# Antibody Fv substitutions against a nuclear transport factor 2 family protein

Target, a nuclear transport factor 2 family protein from Pseudomonadota: MTNFLSRWHKSIEDKIVDSTMMVDEVEFCSPLVYKPIIGVEMVTKYLIAANDVLNNPNFRYISEFTDQNKACLVFETKLDDIEVTGIDLIEWNDEEKMVKLSVFIRPFSALTKVGEHMSMKLNAMS

Starting Fv, with heavy (HC) and light (LC) chains each numbered sequentially: VH: QVQLQQSGAELVRPGTSVKVSCKASGYTLKKAIMQWIKQRPGQGLEWIGVILTHNGRTDYNANFKGKATLTADKSSSIVYMQLSSLTSDDSAVYFCAREDPSETDAMDYWGQGTTLTVSS VL: DVVMTQTPLSLPVSLGDQASISCSSSQSVLNIVLGNMLHWYLQKPGQSPKLLIYKASNRFSGVPDRFSGSGSGTYFTLKISRVEAEDLGVYFCSQDYQEPLTFGGGTKLEIK

Co-folded model of the target and the binder:
């Protein structure tokens, strides 16, 4: 497990979003929006919301694949009795800071439910 | 205050290439989403493509693949659009526009436009 | 591609009139997270387009409150409660729900 991934797993366990783990121009690709979110301030806001929705007591990583500065982390969670399966595809730089996170979710009903919760959480944060 | 200043009008011959610049002032283009828009005289607006300045990624309208090439110089806060193999159909005003995803998710700042005339 | 249809193409008015412009899309432009990805721009003669209304109903900074936007999904309306000389020009709706970004054909607001 790389130094970055150890910090990542710690942050998930602690249920925090640590903006110091990201570059200033970090990119987040949501499964719900075609446009990427760019910049540590906005990405932190989105990840706080996603953490509240997905990183609930049912959340766990079930598989991890790594190659150099990239990792594919397969997760499971549950939302309103719907089982959610997803992938966090993470890329970091040689300074151990995240440059890109892409999230993928299946099935379609789970993605829809996540979207509903994300909309409510993001509206409450504004 | 964000301002986008485009390079001046161009009069060029068919078959040549042209490079239009779009320079941001009062703002660093490290995290910008920069759109390019074509407007022929008396006509509507047509999307050319987008460049993400943080990593140089581009996406293009199919009508402009092979015609337009977008690049960015992050250190100078300039984005460029190159148009190749020019024909009279390329005569138009070309705009760059910035998106601000933290506020509007829309093209909230536009350059003044660059008029391109392709004449034989 | 999402086709954006604006009506009318030309809207002659007298100063002080109310004006109404419609925009429809060939599919929904409502994003479950971001809302309606439909924006209105005004291009005055000799100028670049300027943002008026974003996400269907939000006035951009500096836009007078006589401008209002409404609608959701596939049908949207821009209204000007009392037209002033500075409001003359071509109005465009635009969607960025998905690529390619597309625009309505424009509505020219002009004096009778």
């Amino acid at each position: 497990m790389t130094n970055f991934l150890s910090r990542w797993h710690k942050s998930i366990e602690d249920k925090i979003v640590d903006s110091t783990m990201m570059v200033d121009e970090v990119e987040f690709c949501s499964p719900l929006v075609y446009k990427p979110i760019i910049g540590v301030e906005m990405v932190t806001k989105y990840l706080i919301a996603a953490n509240d929705v997905l990183n609930n007591p049912n959340f766990r990583y079930i598989s991890e694949f790594t190659d150099q500065n990239k990792a594919c982390l397969v997760f499971e969670t549950k939302l309103d009795d719907i089982e959610v399966t997803g992938i966090d595809l993470i890329e970091w730089n040689d300074e151990e800071k995240m440059v890109k996170l892409s999230v993928f979710i299946r099935p379609f009903s789970a993605l829809t439910k996540v979207g509903e919760h994300m909309s409510m959480k993001l509206n409450a944060m504004s | 205050q964000v301002q986008l200043q485009q390079s001046g009008a161009e009069l060029v011959r068919p078959g040549t290439s042209v490079k239009v610049s779009c320079k941001a002032s009062g703002y660093t283009l490290k995290k910008a989403i920069m759109q390019w828009i074509k407007q022929r005289p008396g006509q509507g607006l047509e999307w050319i493509g987008v460049i993400l300045t943080h990593n140089g990624r581009t996406d293009y309208n199919a009508n402009f693949k092979g015609k337009a090439t977008l690049t960015a110089d992050k250190s100078s806060s300039i984005v460029y659009m190159q148009l190749s193999s020019l024909t009279s159909d390329d005569s138009a005003v070309y705009f760059c526009a910035r998106e601000d995803p933290s506020e509007t998710d829309a093209m909230d700042y536009w350059g003044q436009g660059t008029t391109l005339t392709v004449s034989s | 591609d999402v086709v954006m249809t604006q009506t009318p193409l030309s809207l002659p008015v007298s100063l002080g009139d109310q004006a109404s412009i419609s925009c429809s899309s060939s599919q929904s432009v409502l994003n479950i997270v971001l809302g309606n990805m439909l924006h209105w721009y005004l291009q005055k003669p000799g100028q670049s387009p300027k943002l008026l209304i974003y996400k269907a109903s939000n006035r951009f900074s500096g836009v007078p409150d006589r401008f209002s936007g409404s609608g959701s999904g596939t049908y949207f309306t821009l209204k000007i409660s009392r037209v002033e000389a500075e409001d003359l020009g071509v109005y465009f709706c635009s969607q960025d729900y998905q690529e390619p970004l597309t625009f309505g054909g424009g509505t020219k607001l002009e004096i009778k």

All complexes were modeled, and the binding outcomes are predictions rather than measurements.

## The heavy-chain loops and the target's acidic patch

Trial 1 changed HC threonine 28 to serine, lysine 30 to arginine and leucine 52 to phenylalanine, and came out ahead in the prediction. Arg30 formed salt bridges with target Asp24 and Glu25, where lysine had only grazed Glu25. The larger Phe52 kept target Pro36 and also reached Ile38, while position 28 made no lasting contact. Either gain could explain the result, and all three substitutions entered the baseline.

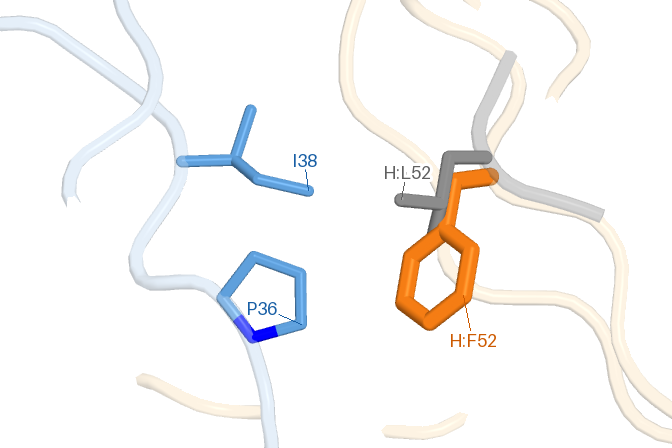
HC leucine 52 to phenylalanine beside target Pro36 and Ile38, with the old side chain gray, the new one orange and the target blue. Each close-up shows one of several predicted models, with close polar atoms joined by dashes; only those that persist from model to model count as bonds in the text.

## CDR-L1 and the loop around target Lys35

In trial 2, LC isoleucine 32 to tryptophan fell far behind in the prediction. Isoleucine had rested on Thr112, Gly115 and Glu116 of a target helix. Tryptophan lost Glu116, although neighboring LC Val33 gained target Tyr46 and Leu122. The bulky ring probably fitted this helical surface poorly.

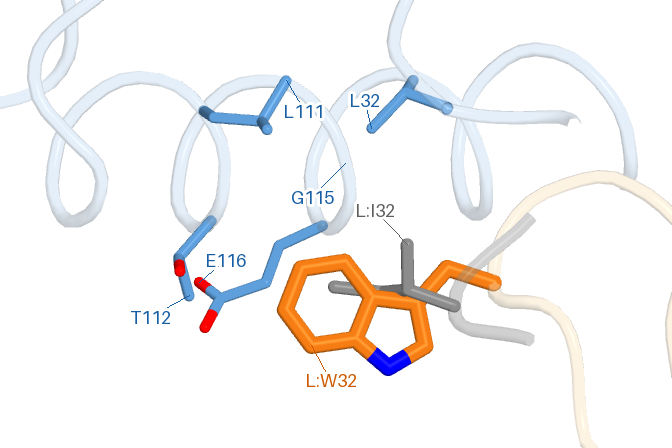
LC isoleucine 32 to tryptophan near target Thr112, Gly115 and Glu116.

Trial 3 paired HC glutamate 99 to leucine with LC valine 33 to methionine, and the prediction put it ahead. Valine had touched only target Leu32. The longer, flexible methionine also reached target Val33, Tyr46, Met118 and Leu122, and its backbone hydrogen-bonded to Ser119. HC Leu99 gave up a salt bridge to target Lys35 but still lay against it. Filling the hydrophobic pocket plausibly helped, though neither substitution was tested alone. Both were carried forward.

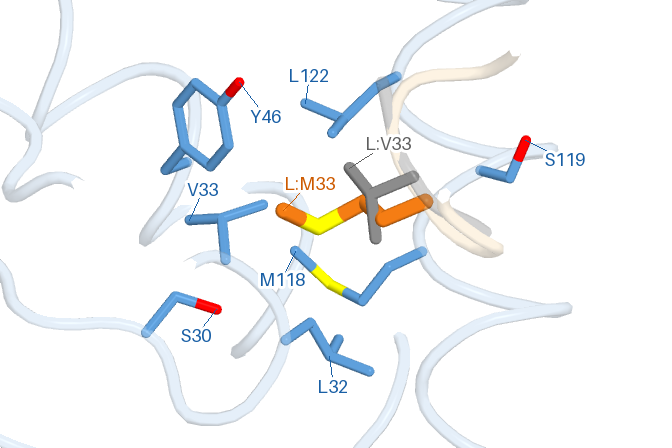
LC valine 33 to methionine among target Leu32, Val33, Tyr46, Met118 and Leu122.

Trial 4 changed HC leucine 99 to glutamate, HC glutamate 103 to aspartate and LC methionine 33 to isoleucine. It came out behind the baseline. HC Glu99 restored the salt bridge to target Lys35, and position 103 remained out of steady contact. LC Ile33 touched the same pocket residues, but the backbone hydrogen bond to target Ser119 shifted to LC Ile32. A branched side chain may have fitted less well, or burying a charge beside Lys35 may have been costly.

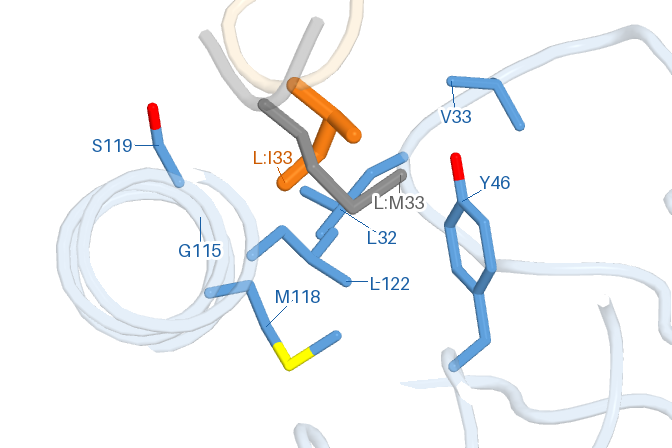
LC methionine 33 to isoleucine among target Leu32, Tyr46, Met118 and Ser119.

## The rim and the central contacts

HC arginine 57 to tyrosine and LC tyrosine 97 to phenylalanine together left trial 5 behind in the prediction. Arg57 had brushed target Glu27 and Pro36, whereas tyrosine made no stable contact. Either ring at LC 97 only skimmed target Tyr34. These faint contacts explained little, although losing a positive charge near Glu27 may have mattered.

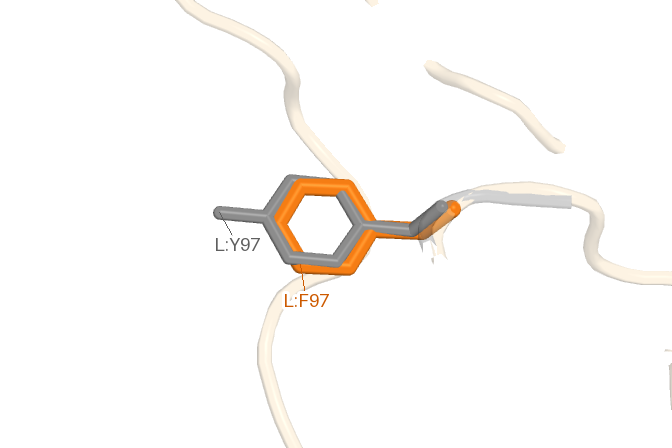
LC tyrosine 97 to phenylalanine, with no target residue close enough to draw.

Trial 6 combined HC isoleucine 33 to valine, LC tyrosine 97 to glycine and LC leucine 101 to phenylalanine, and landed far behind. The shorter HC Val33 no longer reached target Ile38, and HC Lys31 also lost its packing there. LC Phe101 gained target Lys35, but LC Asp96 lost its hydrogen bond to target Tyr34. Uncovering Ile38 was one likely cost, and glycine may have loosened CDR-L3.

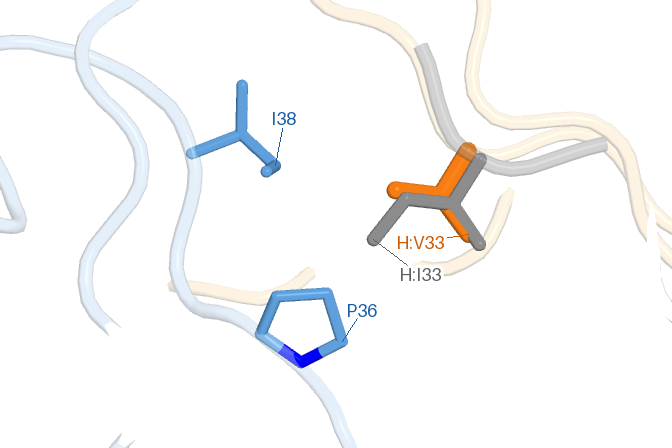
HC isoleucine 33 to valine beside target Pro36 and Ile38.

For trial 7, HC histidine 54 to tyrosine with LC methionine 33 to leucine, the prediction was behind the baseline. Tyr54 traded a hydrogen bond to target Glu27 for one to the Asp24 backbone. HC Asn55 and Arg57 engaged Glu27 instead, but HC Lys31 lost its salt bridge to target Asp24, perhaps crowded by the larger ring. LC Leu33 lost target Tyr46 and the hydrogen bond to Ser119, so either site could have contributed.

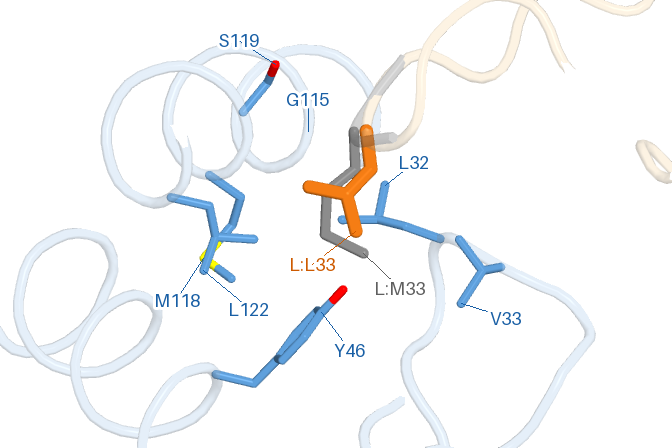
LC methionine 33 to leucine near target Leu32, Tyr46, Met118 and Leu122.

Trial 8 introduced HC leucine 99 to aspartate, LC methionine 33 to isoleucine and LC glutamate 99 to leucine, and came out behind. HC Asp99 formed a salt bridge with target Lys35, and LC Leu99 stayed against target Tyr34. LC Ile33 retained only target Leu32 and Met118. As in trial 4, the added charge pair apparently did not offset the accompanying changes.

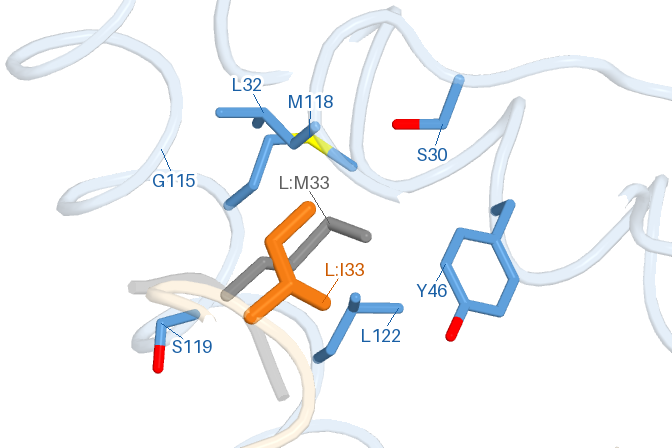
LC methionine 33 to isoleucine near target Leu32, Tyr46 and Met118.

HC lysine 31 to isoleucine, alone in trial 9, came out about level in the prediction and was not retained. Isoleucine kept the packing on target Glu25 and Ile38 but lost Asp24 and its salt bridge. That charge pair therefore seemed dispensable, possibly because HC Arg30 also served the acidic patch.

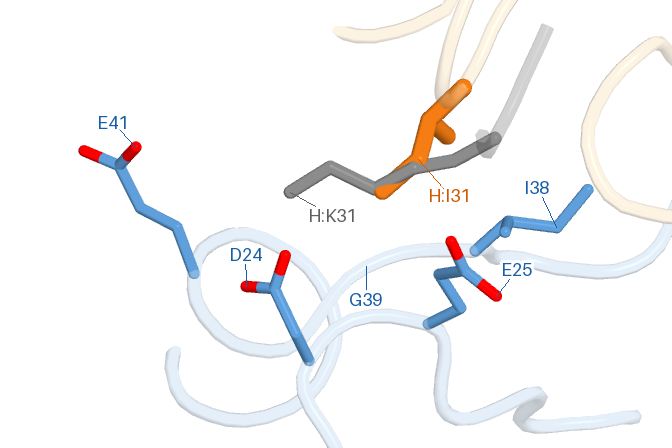
HC lysine 31 to isoleucine near target Asp24, Glu25 and Ile38.

Trial 10 changed HC arginine 30 to tyrosine, LC isoleucine 32 to threonine and LC aspartate 96 to asparagine. The prediction placed it far behind. Tyr30 hydrogen-bonded to target Glu25, but both it and HC Lys31 lacked salt bridges to the acidic patch. The smaller LC Thr32 kept only target Gly115. Neutral LC Asn96 lost the salt bridge to target Lys35 and the hydrogen bond to Tyr34. With losses at separate sites, no single cause could be assigned.

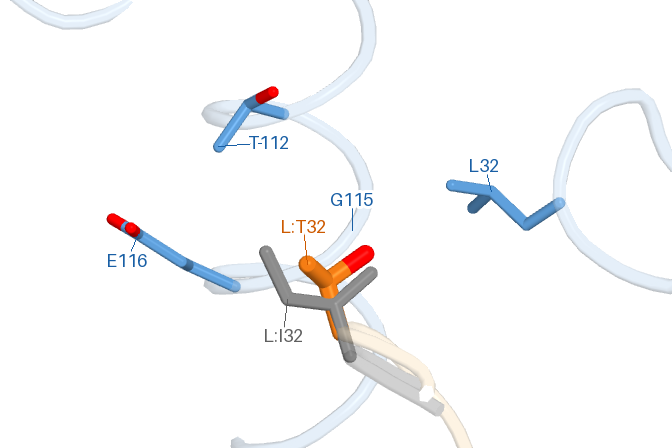
LC isoleucine 32 to threonine beside target Thr112, Gly115 and Glu116.

With HC phenylalanine 52 to arginine and LC isoleucine 32 to phenylalanine, trial 11 came out far behind. The model could not place this variant reliably, so its contacts were unknown. Arginine put a charge where a ring had covered target Pro36 and Ile38, and LC Phe32 may have shared tryptophan's poor fit against the helix.

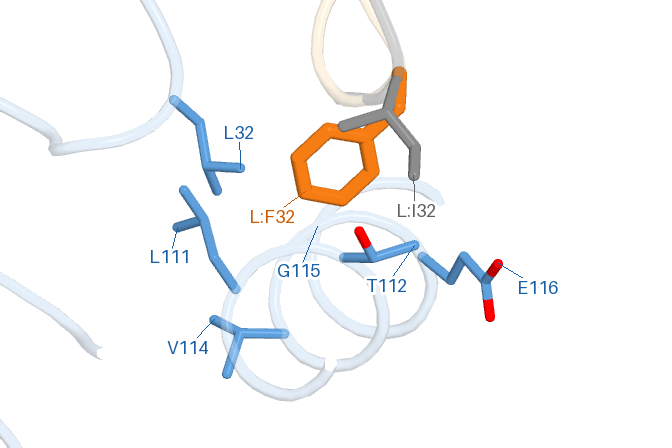
LC isoleucine 32 to phenylalanine near target Thr112, Gly115 and Glu116, with the variant laid onto the earlier design's pose.

## The light-chain loops and CDR-H3

Trial 12, LC leucine 34 to isoleucine with LC tyrosine 97 to histidine, was roughly even with the baseline, which stayed unchanged. Ile34 lay against target Val33 as leucine had, and His97 remained at the fringe of target Tyr34. Similar side chains making the same contacts were consistent with this result.

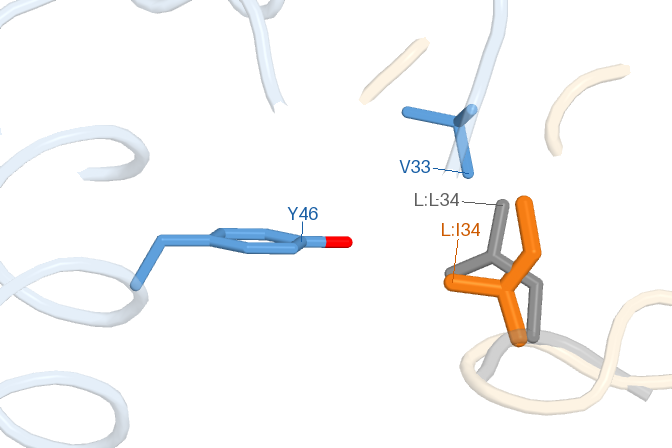
LC leucine 34 to isoleucine near target Val33 and Tyr46.

HC arginine 57 to serine and LC asparagine 31 to glycine put trial 13 far behind in the prediction. Glycine removed a hydrogen bond to the backbone of target Leu32, which may have positioned CDR-L1 over the pocket. Ser57 lost arginine's slight contacts, and HC Ile33 slipped off target Ile38. The substitutions' separate effects were unresolved.

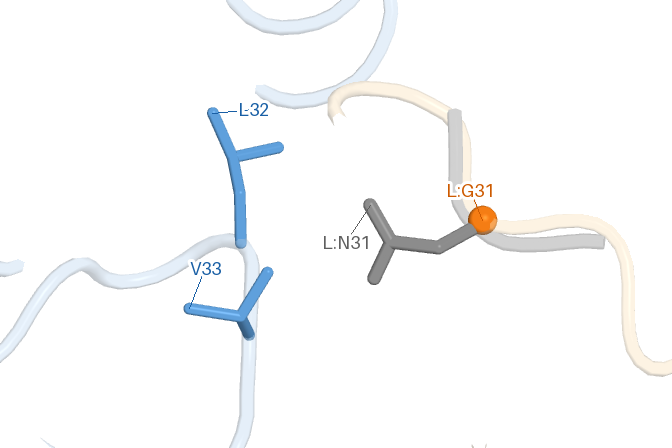
LC asparagine 31 to glycine beside target Leu32 and Val33.

In trial 14, HC leucine 99 to glutamine with LC tyrosine 97 to asparagine came out behind. Gln99 still lay against target Lys35, and Asn97 only grazed target Tyr34, but HC Ile33 lost target Ile38. Leucine may have better suited the aliphatic stem of Lys35, although the direct contacts did not show why.

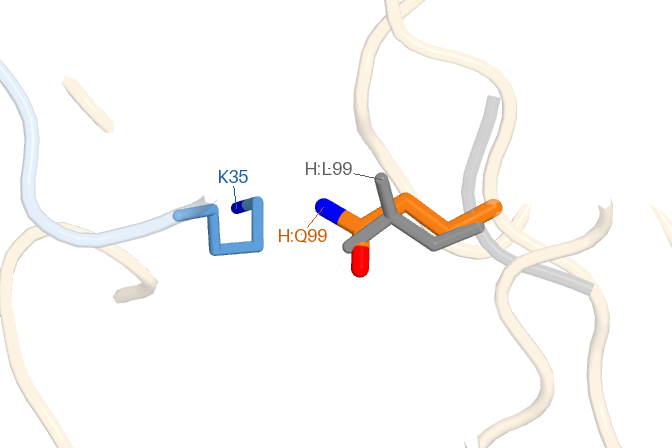
HC leucine 99 to glutamine beside target Lys35.

Trial 15 changed HC leucine 99 to methionine and LC methionine 33 to tryptophan, and trailed far behind in the prediction. HC Met99 kept target Lys35. LC Trp33 touched the same pocket residues plus target Ser30, but lost the hydrogen bond to Ser119. HC Lys31 and Ile33 also lost packing, suggesting that an oversized ring may have shifted the Fv.

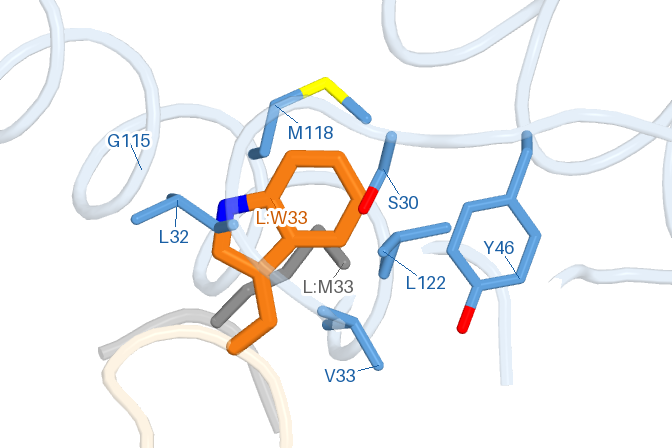
LC methionine 33 to tryptophan among target Ser30, Leu32, Tyr46 and Met118.

HC proline 101 to glutamine, the sole substitution in trial 16, came out ahead in the prediction. Proline had only brushed target Met42, whereas glutamine hydrogen-bonded to the backbone of target Pro36 and Ile38. Satisfying these main-chain groups probably outweighed the packing lost between HC Lys31 and target Ile38 and between HC Ser102 and target Met42. The substitution was retained.

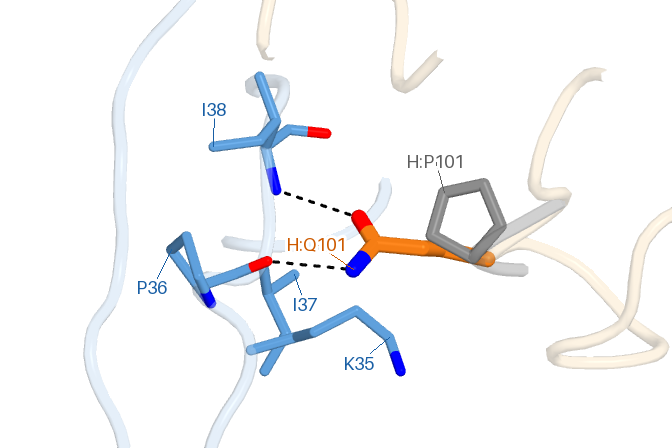
HC proline 101 to glutamine beside target Lys35, Pro36, Ile37 and Ile38.

## What the target wants from a binder

The best design carried HC Ser28, Arg30, Phe52, Leu99 and Gln101 with LC Met33. It was predicted to be far ahead of the starting Fv, with a confidently modeled interface.

Its sequence: VH: QVQLQQSGAELVRPGTSVKVSCKASGYSLRKAIMQWIKQRPGQGLEWIGVIFTHNGRTDYNANFKGKATLTADKSSSIVYMQLSSLTSDDSAVYFCARLDQSETDAMDYWGQGTTLTVSS VL: DVVMTQTPLSLPVSLGDQASISCSSSQSVLNIMLGNMLHWYLQKPGQSPKLLIYKASNRFSGVPDRFSGSGSGTYFTLKISRVEAEDLGVYFCSQDYQEPLTFGGGTKLEIK

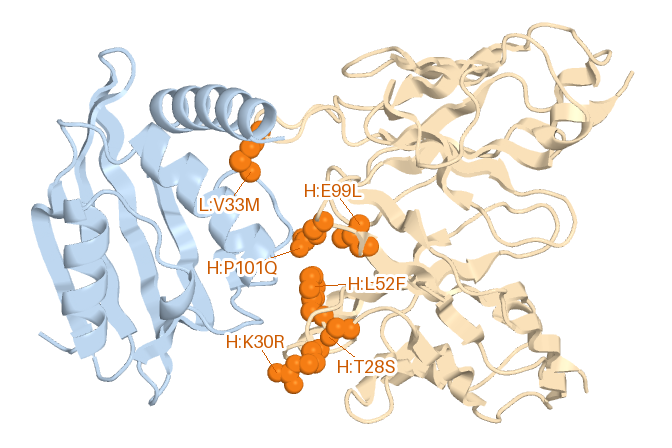
The final complex, with the target pale blue, the binder pale orange and side chains that differ from the start as orange spheres.

The predictions favored flexible methionine at LC 33, in the pocket of target Leu32, Val33, Tyr46, Met118 and Leu122. Around it, they favored isoleucine at LC 32 against the helix, asparagine at LC 31 for the target backbone, and leucine or isoleucine at LC 34.

Along target Tyr34 to Ile38, they favored nonpolar HC Ile33, Phe52 and Leu99, with LC Asp96 as the charged partner of Lys35 and HC Gln101 bonding to the backbone. At the acidic patch, the best model used HC His54 and Lys31, although isoleucine could replace the latter. HC Arg30 was retained but made no clear contact in that model.

The predictions disfavored aromatic or small polar residues at LC 32, branched or bulky ones at LC 33, acids at HC 99, and removal of the LC Asn31 or Asp96 hydrogen bonds. Of these, only tryptophan at LC 32 was tested alone, so the other preferences remain inferences from combined substitutions.